Designing a minibinder against a FecR domain protein

The target is a FecR protein domain-containing protein from an Ignavibacteriales bacterium. The site spans its N-terminal helical region and a patch of strands and loops that includes its C-terminal tail.

Target sequence: MDWCTCLRERLAAKGIRLTTVLFALLLFAGEINGQIIGEIFSRSEGEAKFGAVTMRATMESRILLNEAKSRPYLMFGIAGGVVVVADKERKIVYPEGFELQNEKVMMIYSRERIEELLLRGGEEIVYAEQREKAFTLRCGEFILEVGTPCPPYCLE

The starting binder has 86 residues: SDEEIKEAKEILEVMKEMNKEYKEKLKKYEGPDKEVFERRFNSIEDKIDYLLNNSNDLEVLIKYGAEIMSEQKEDEKVFDKELEKQ

Predicted structure:
Amino acid sequence: MDWCTCLRERLAAKGIRLTTVLFALLLFAGEINGQIIGEIFSRSEGEAKFGAVTMRATMESRILLNEAKSRPYLMFGIAGGVVVVADKERKIVYPEGFELQNEKVMMIYSRERIEELLLRGGEEIVYAEQREKAFTLRCGEFILEVGTPCPPYCLE
Amino acid sequence: SDEEIKEAKEILEVMKEMNKEYKEKLKKYEGPDKEVFERRFNSIEDKIDYLLNNSNDLEVLIKYGAEIMSEQKEDEKVFDKELEKQ
């Protein structure tokens, strides 16, 4: 049974069938073209939630912003001491010529959240930080987390 | 209106019930990436709980409720595909 059918049947069982609110929710959910992936935290809040940094690499914020402009999503990892950035098909776009093993888990963030991080952070360097509980991006006093790992949640 | 806000919250409660059923399915799951699926279902639950406990603004409930719906639908789809491999 698909998600929509299940939701409607359960609502009907509670006497909630076809309300204006349900219609608006379903319309907006159906119009979301691609998920917005990521959530911005203050640095202090993020450090408390996600733990200590175990591995770190940096790249220039300007380079990352440029790679994000034409792509709705980017994937991130740290390998060989550098930030590795890929497009939605896992093709490496930074650094040029870098080769990554096929099974490395990379963390997906949407362009909107990457741009928000870089604009609010306002610094020339963005940090990719593997932490005890999460992979995060940090710029200035802000941390981006709640990303989507590929695998298993790869973009199609 | 107050009636519409109540309805929005009732819809969110049903979504929470659906999510809890997937968390129960996950307990029996023996395939790869169990911890990843668990994090996703926990995230859905937390977002629903936050909205239920912290908003009486209909526009907010609809906007973020729809985002949660989109996420929940995809998360359940991905997990169901992995269950079919079992």
């Amino acid at each position: 049974m698909d998600w929509c059918t299940c939701l409607r049947e359960r609502l009907a069982a509670k006497g909630i069938r076809l309300t204006t609110v349900l219609f608006a929710l379903l319309l907006f959910a159906g119009e979301i073209n691609g998920q917005i992936i990521g959530e911005i935290f203050s640095r202090s809040e993020g450090e408390a939630k996600f733990g200590a940094v175990t591995m770190r690499a940096t790249m220039e914020s300007r380079i990352l912003l440029n790679e994000a402009k034409s792509r709705p999503y980017l994937m991130f990892g740290i390998a060989g001491g550098v930030v590795v950035v890929a497009d939605k098909e896992r093709k490496i776009v930074y650094p040029e010529g870098f080769e990554l093993q096929n099974e490395k888990v990379m963390m997906i963030y949407s362009r909107e959240r990457i741009e928000e991080l870089l604009l609010r952070g306002g610094e020339e360097i963005v940090y990719a930080e593997q932490r005890e509980k999460a992979f995060t991006l940090r710029c200035g006093e802000f941390i981006l987390e709640v990303g989507t790992p590929c695998p298993p949640y790869c973009l199609e | 209106s107050d009636e519409e806000i109540k309805e929005a919250k009732e819809i969110l409660e049903v979504m929470k019930e659906m999510n809890k059923e997937y968390k129960e399915k996950l307990k029996k799951y023996e395939g790869p990436d169990k911890e990843v699926f668990e994090r996703r279902f926990n995230s859905i639950e937390d977002k629903i709980d936050y909205l239920l406990n912290n908003s009486n603004d209909l526009e907010v409930l609809i906007k973020y409720g729809a985002e949660i719906m989109s996420e929940q639908k995809e998360d359940e789809k991905v997990f169901d595909k992995e269950l079919e491999k079992q």

All structures here are computed rather than measured, so read every effect on binding as a prediction. Each trial alters the incumbent, the best design so far. Binder residues go by position, while names such as W3 always belong to the target.

1. What follows from V to T at position 14, D to Y at 33 and R to Q at 40? These sit in helix 1, a loop and helix 2, with no contacts to assign because the starting design has no reliable pose. Predicted binding is improved, and all three stay. The threonine packs against L7, R10 and L11 and hydrogen-bonds to K14, the tyrosine meets V105, P151 and P152, and the glutamine touches Y153. Both regions are engaged, though no single change can claim the credit.

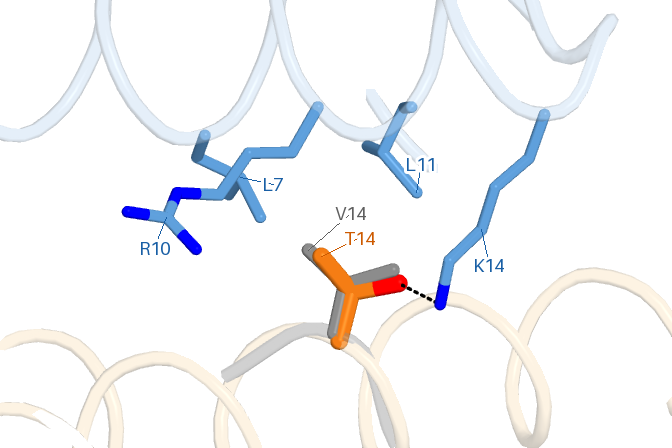
V to T at position 14 beside L7, R10, L11 and K14, with the old side chain gray, the new one orange and target residues blue. Only one of the repeated predictions is pictured each time, with dashes for its possible hydrogen bonds; the text counts only contacts that most of the models share.

2. How about R to F at position 39, K to A at 73 and E to K at 76? The arginine forms a salt bridge with E145, while the other two, in helix 3, rest on W3, the glutamate also hydrogen-bonding to it. Predicted binding is essentially unchanged, so the incumbent stands. Positions 73 and 76 still touch W3, but the phenylalanine finds no lasting partner. Gains and losses may cancel.

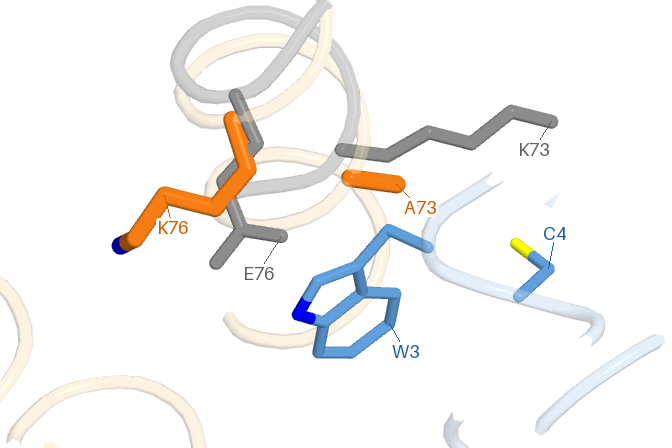
K to A at position 73 and E to K at 76, near W3 and C4.

3. What does E to K at position 76 do alone, replacing that glutamate on W3? The modelled interaction gets stronger, and the lysine is kept. It hydrogen-bonds to the backbone of M1 and packs on D2 and W3. A positive charge probably suits the acidic D2 better, and the previous trial's other changes apparently offset this benefit.

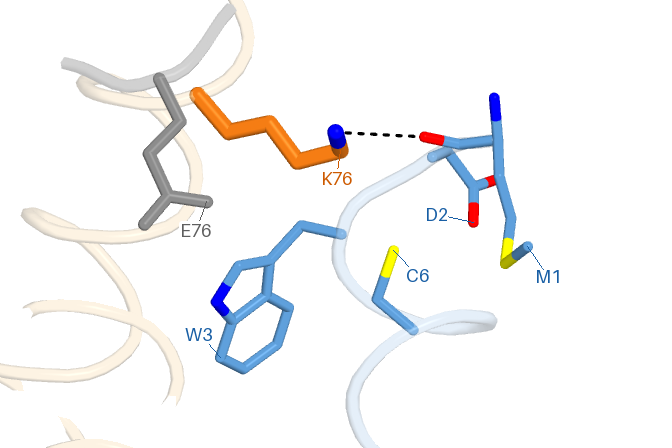
E to K at position 76, with M1, D2, W3 and C6.

4. What about Y to E at position 22 and Q to E at 72? The helix 1 tyrosine grazes W3, and the helix 3 glutamine packs on it and forms a hydrogen bond. By the model, this variant is far less likely to bind, and it is dropped. No dependable pose remains. Two new negative charges near a hydrophobic ring may be costly, but their effects cannot be separated.

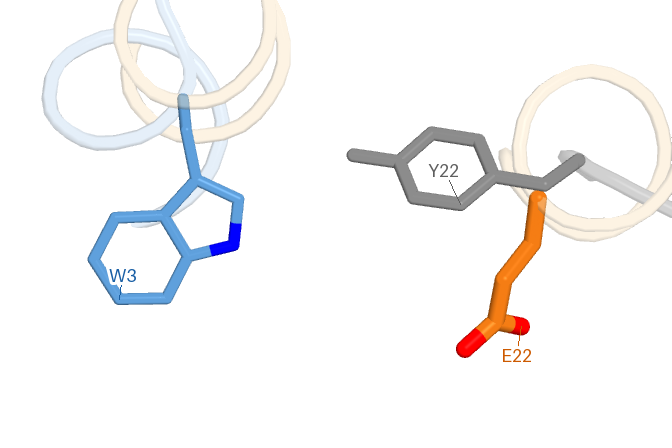
Y to E at position 22 near W3, with the variant laid onto the earlier design's pose.

5. How does Q to M at position 72 fare, replacing the same hydrogen-bonding glutamine? The modelled interface deteriorates sharply, and the incumbent stays. Methionine packs on W3 without the hydrogen bond, while position 74 loses Y153 and position 76 loses its bond to M1. These shifts do not clearly explain so large a fall.

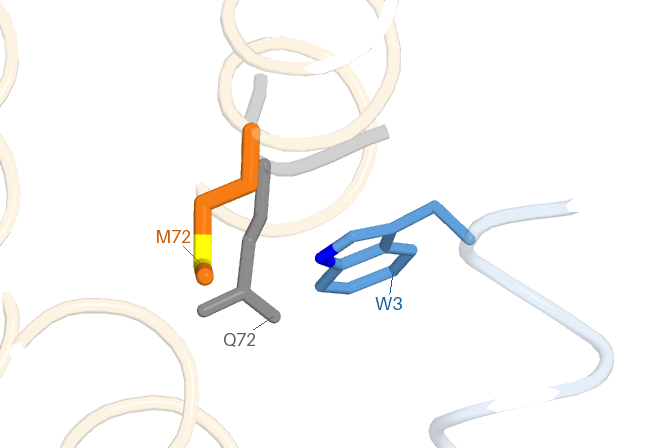
Q to M at position 72, beside W3.

6. What comes of M to F at position 15, where helix 1 only brushes L7? Predicted binding barely moves, and the change is set aside. The ring packs on W3 and L7, but position 72 loses its hydrogen bond to W3, so the added packing may simply be a trade.

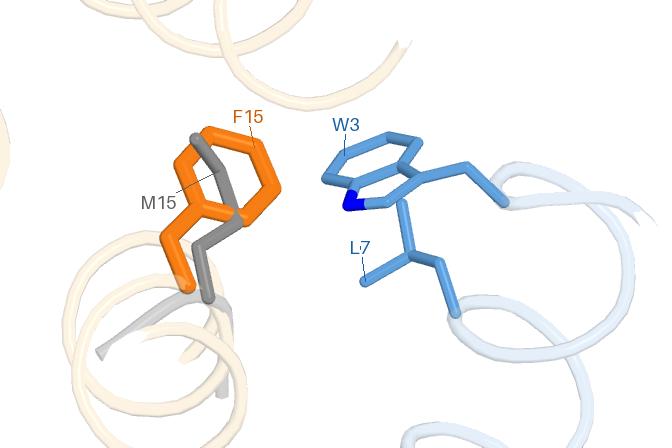
M to F at position 15, with W3 and L7.

7. What happens with Y to F at position 33, the loop residue lying on V105, P151 and P152? The predicted effect is strongly negative, so tyrosine remains. Phenylalanine keeps both prolines but loses V105. The hydroxyl seems to matter, perhaps for seating the ring, although no hydrogen bond accounts for it.

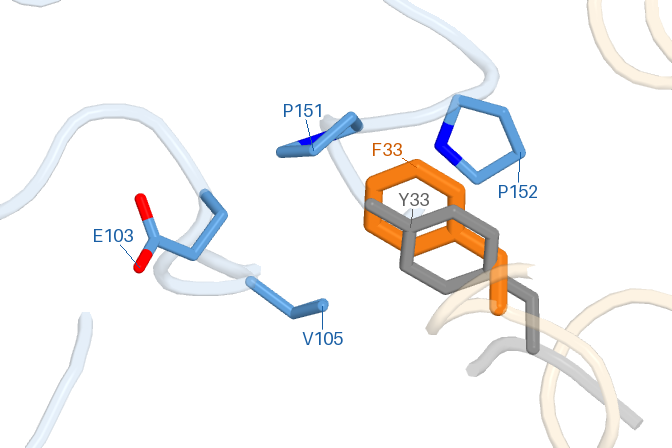
Y to F at position 33, among E103, V105, P151 and P152.

8. What if helix 3 takes A to G at position 66, Q to M at 72 and K to I at 73? The alanine packs on F28 and A29, and the other two on W3. The modelled interaction is about as strong as before, and nothing is kept. Glycine makes only glancing contacts, while both other newcomers touch W3. The companions apparently offset the cost of methionine alone, for reasons the contacts leave unclear.

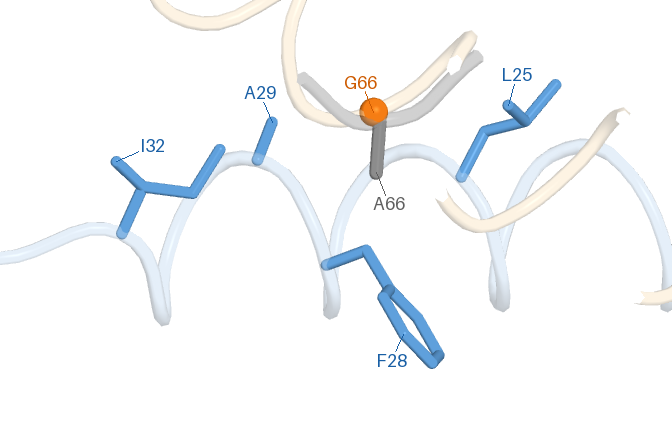
A to G at position 66, facing L25, F28, A29 and I32.

9. Where do M to N at position 69 and K to R at 76 lead? The methionine packs on W3, L25 and A29, and the lysine meets M1, D2 and W3. Predicted binding is greatly reduced, and both are discarded. Asparagine hydrogen-bonds to W3 but gives up the packing, arginine loses D2, and position 62 leaves L25 and F28. A short polar group probably suits this greasy surface poorly, though arginine may share the blame.

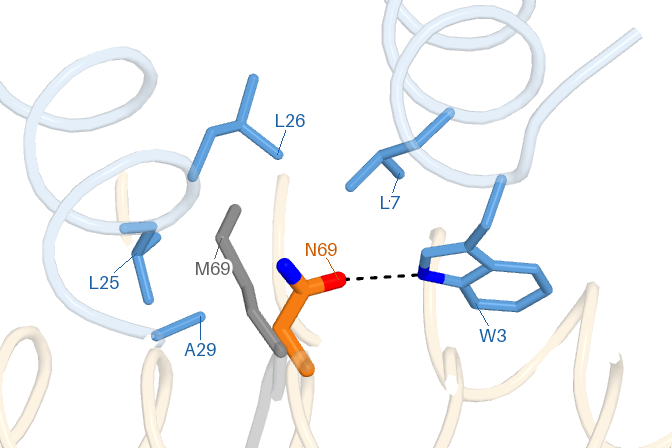
M to N at position 69, with W3, L7, L25, L26 and A29.

10. How does Q to M at position 72 combine with E to L at 74? The glutamine contacts W3 and the glutamate Y153. This design is more likely to bind, by the model, and becomes the incumbent. Methionine packs on W3 and leucine on Y153. Leucine is the only difference from trial 5, so it earns the credit in this background, probably as a better nonpolar partner for the ring.

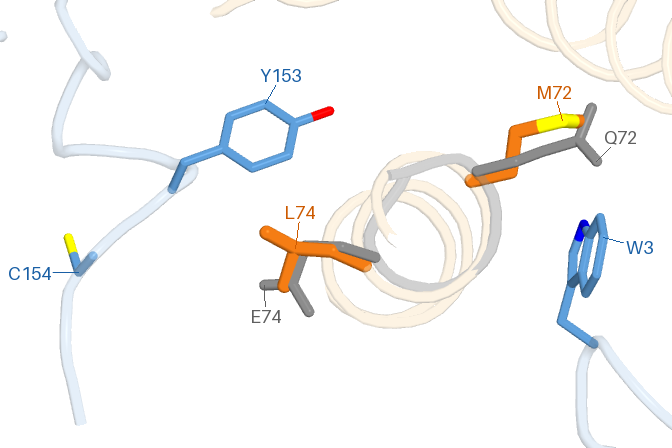
Q to M at position 72 and E to L at 74, with W3, Y153 and C154.

11. What results from M to H at position 18, V to I at 36 and E to A at 82? The helix 1 methionine spans W3, C6, L7 and R10, the helix 2 valine touches P149, P152 and Y153, and the glutamate skims P152. The modelled interaction gets much weaker, and none is retained. Histidine loses L7 and R10, isoleucine adds V105, and alanine has no steady contact. Lost packing at position 18 is a plausible cause.

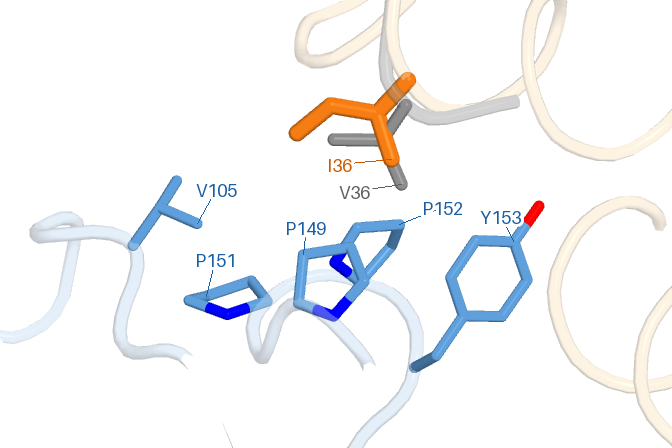
V to I at position 36, with V105, P149, P151, P152 and Y153.

12. And V to I at position 36 with E to D at 4? The valine sits against the prolines and Y153, and the helix 1 glutamate against V21. The modelled interface improves, and both carry forward. Aspartate keeps V21, while isoleucine again reaches V105. Its extra carbon may fill the patch better, though the change is not isolated.

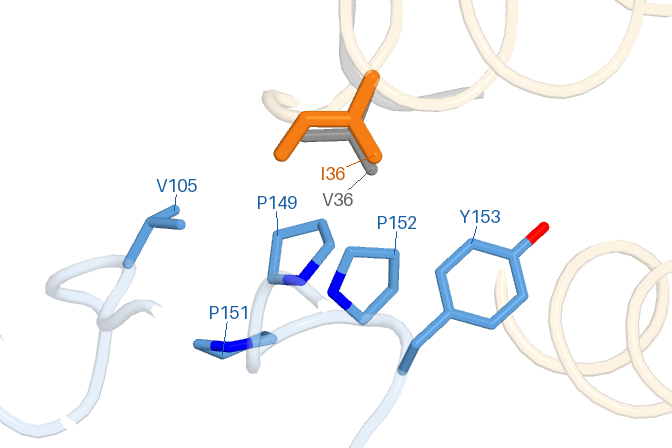
V to I at position 36, beside V105, P149, P151, P152 and Y153.

13. How does helix 1 respond to D to S at position 4, A to V at 8 and M to I at 18? The first touches V21, the second barely does, and the methionine holds its four partners. The predicted effect is heavily negative, leaving the incumbent in place. Valine packs on V21 as serine recedes, and isoleucine loses W3. Branching may deny position 18 the reach it needs.

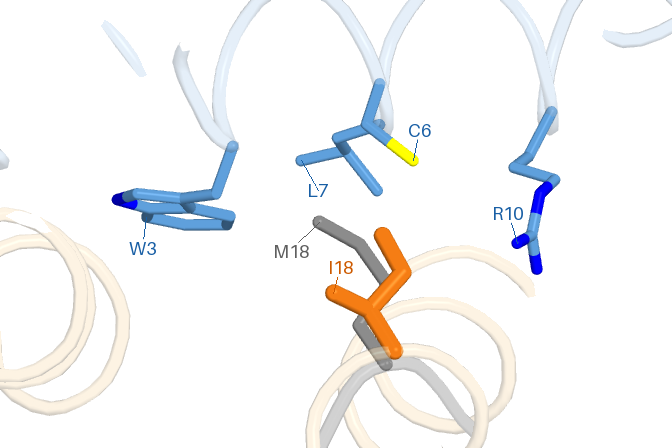
M to I at position 18, with W3, C6, L7 and R10.

14. What about E to L at position 7 and E to H at 21? These helix 1 glutamates form a hydrogen bond to T19 and a salt bridge to R10, respectively. Predicted binding stays roughly level, and neither is adopted. Leucine packs on I16, T19 and V21, while histidine hardly reaches R10. New packing may balance the lost polar contacts.

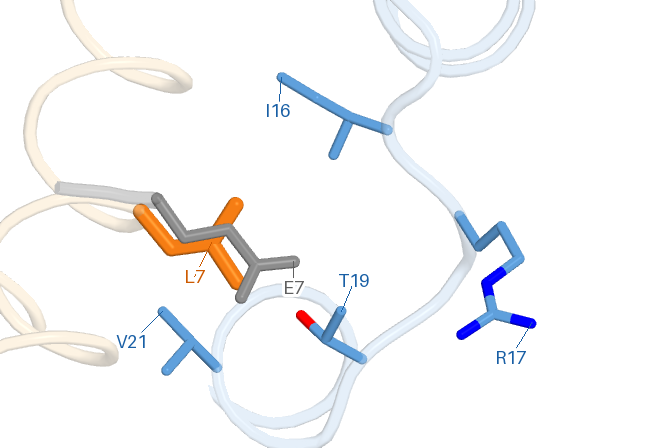
E to L at position 7, near I16, R17, T19 and V21.

15. What do M to L at position 18 and S to V at 70 bring? The methionine covers W3, C6, L7 and R10, and the helix 3 serine grazes A29 and I32. The model rates binding much less likely, so both go. Valine packs on A29 and I32, but leucine loses W3 and R10. A third replacement at 18 again sheds contacts, suggesting that methionine's flexible length matters.

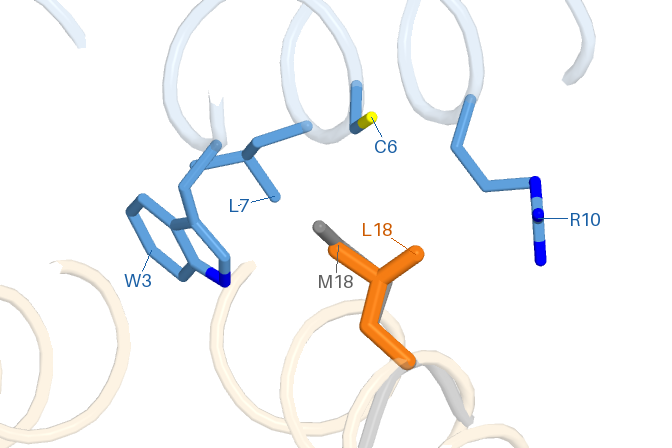
M to L at position 18, with W3, C6, L7 and R10.

16. What happens with T to V at position 14, I to V at 68 and L to K at 74? The threonine hydrogen-bonds to K14 amid its packing, the helix 3 isoleucine has no regular partner, and the leucine rests on Y153. Predicted binding is reduced, and the incumbent holds. Position 14 keeps its packing but loses the bond, 68 stays uninvolved, and lysine touches Y153. Either the missing hydroxyl or the new charge could be responsible.

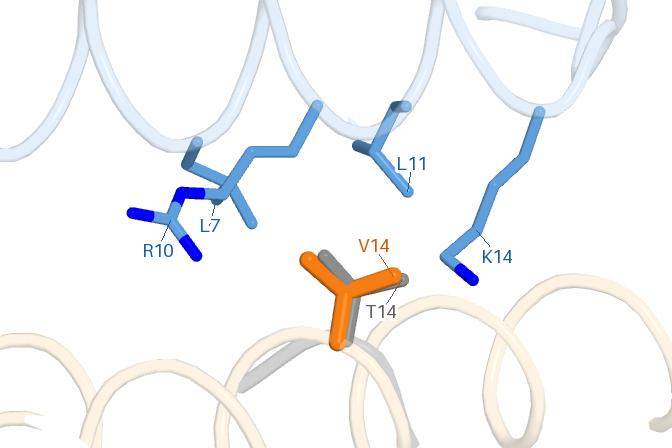
T to V at position 14, among L7, R10, L11 and K14.

17. How about T to V at position 14 with M to Q at 72? The threonine bonds to K14, and the methionine packs on W3. The modelled interaction gets weaker, and the pair is dropped. Glutamine regains its hydrogen bond to W3, but valine cannot make one to K14. Two setbacks sharing valine point toward threonine's hydroxyl, without isolating it.

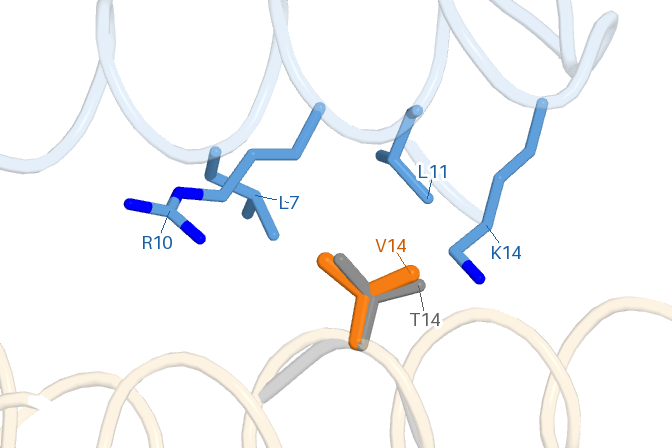
T to V at position 14, beside L7, R10, L11 and K14.

The best design comes from trial 12, with a confidently modelled interface and far better predicted binding than the start. It carries D at position 4, T at 14, Y at 33, I at 36, Q at 40, M at 72, L at 74 and K at 76.

Final sequence: SDEDIKEAKEILETMKEMNKEYKEKLKKYEGPYKEIFERQFNSIEDKIDYLLNNSNDLEVLIKYGAEIMSEMKLDKKVFDKELEKQ

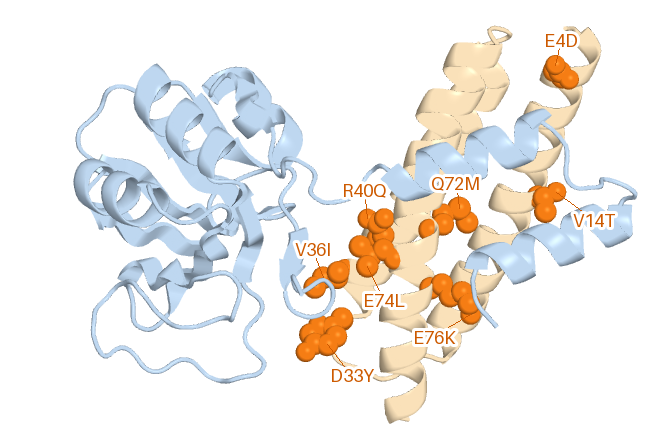
The whole final complex, with the target pale blue, the binder pale orange and side chains that differ from the start as orange spheres.

The predictions favor a binder that holds both regions of the site. Against the N-terminal helices, they favor flexible methionines at positions 18 and 69 around W3, threonine at 14 to pack while bonding to K14, and lysine at 76 beside M1 and D2. On the patch around P152 and Y153, they favor tyrosine at 33, leucine at 74 and probably isoleucine at 36. Methionine at 72 depends on its neighbors, giving a gain only alongside leucine at 74.

The models argue against phenylalanine at 33 and, less firmly because the changes came in groups, against replacing methionine at 18, asparagine at 69, valine at 14 and paired acids at 22 and 72.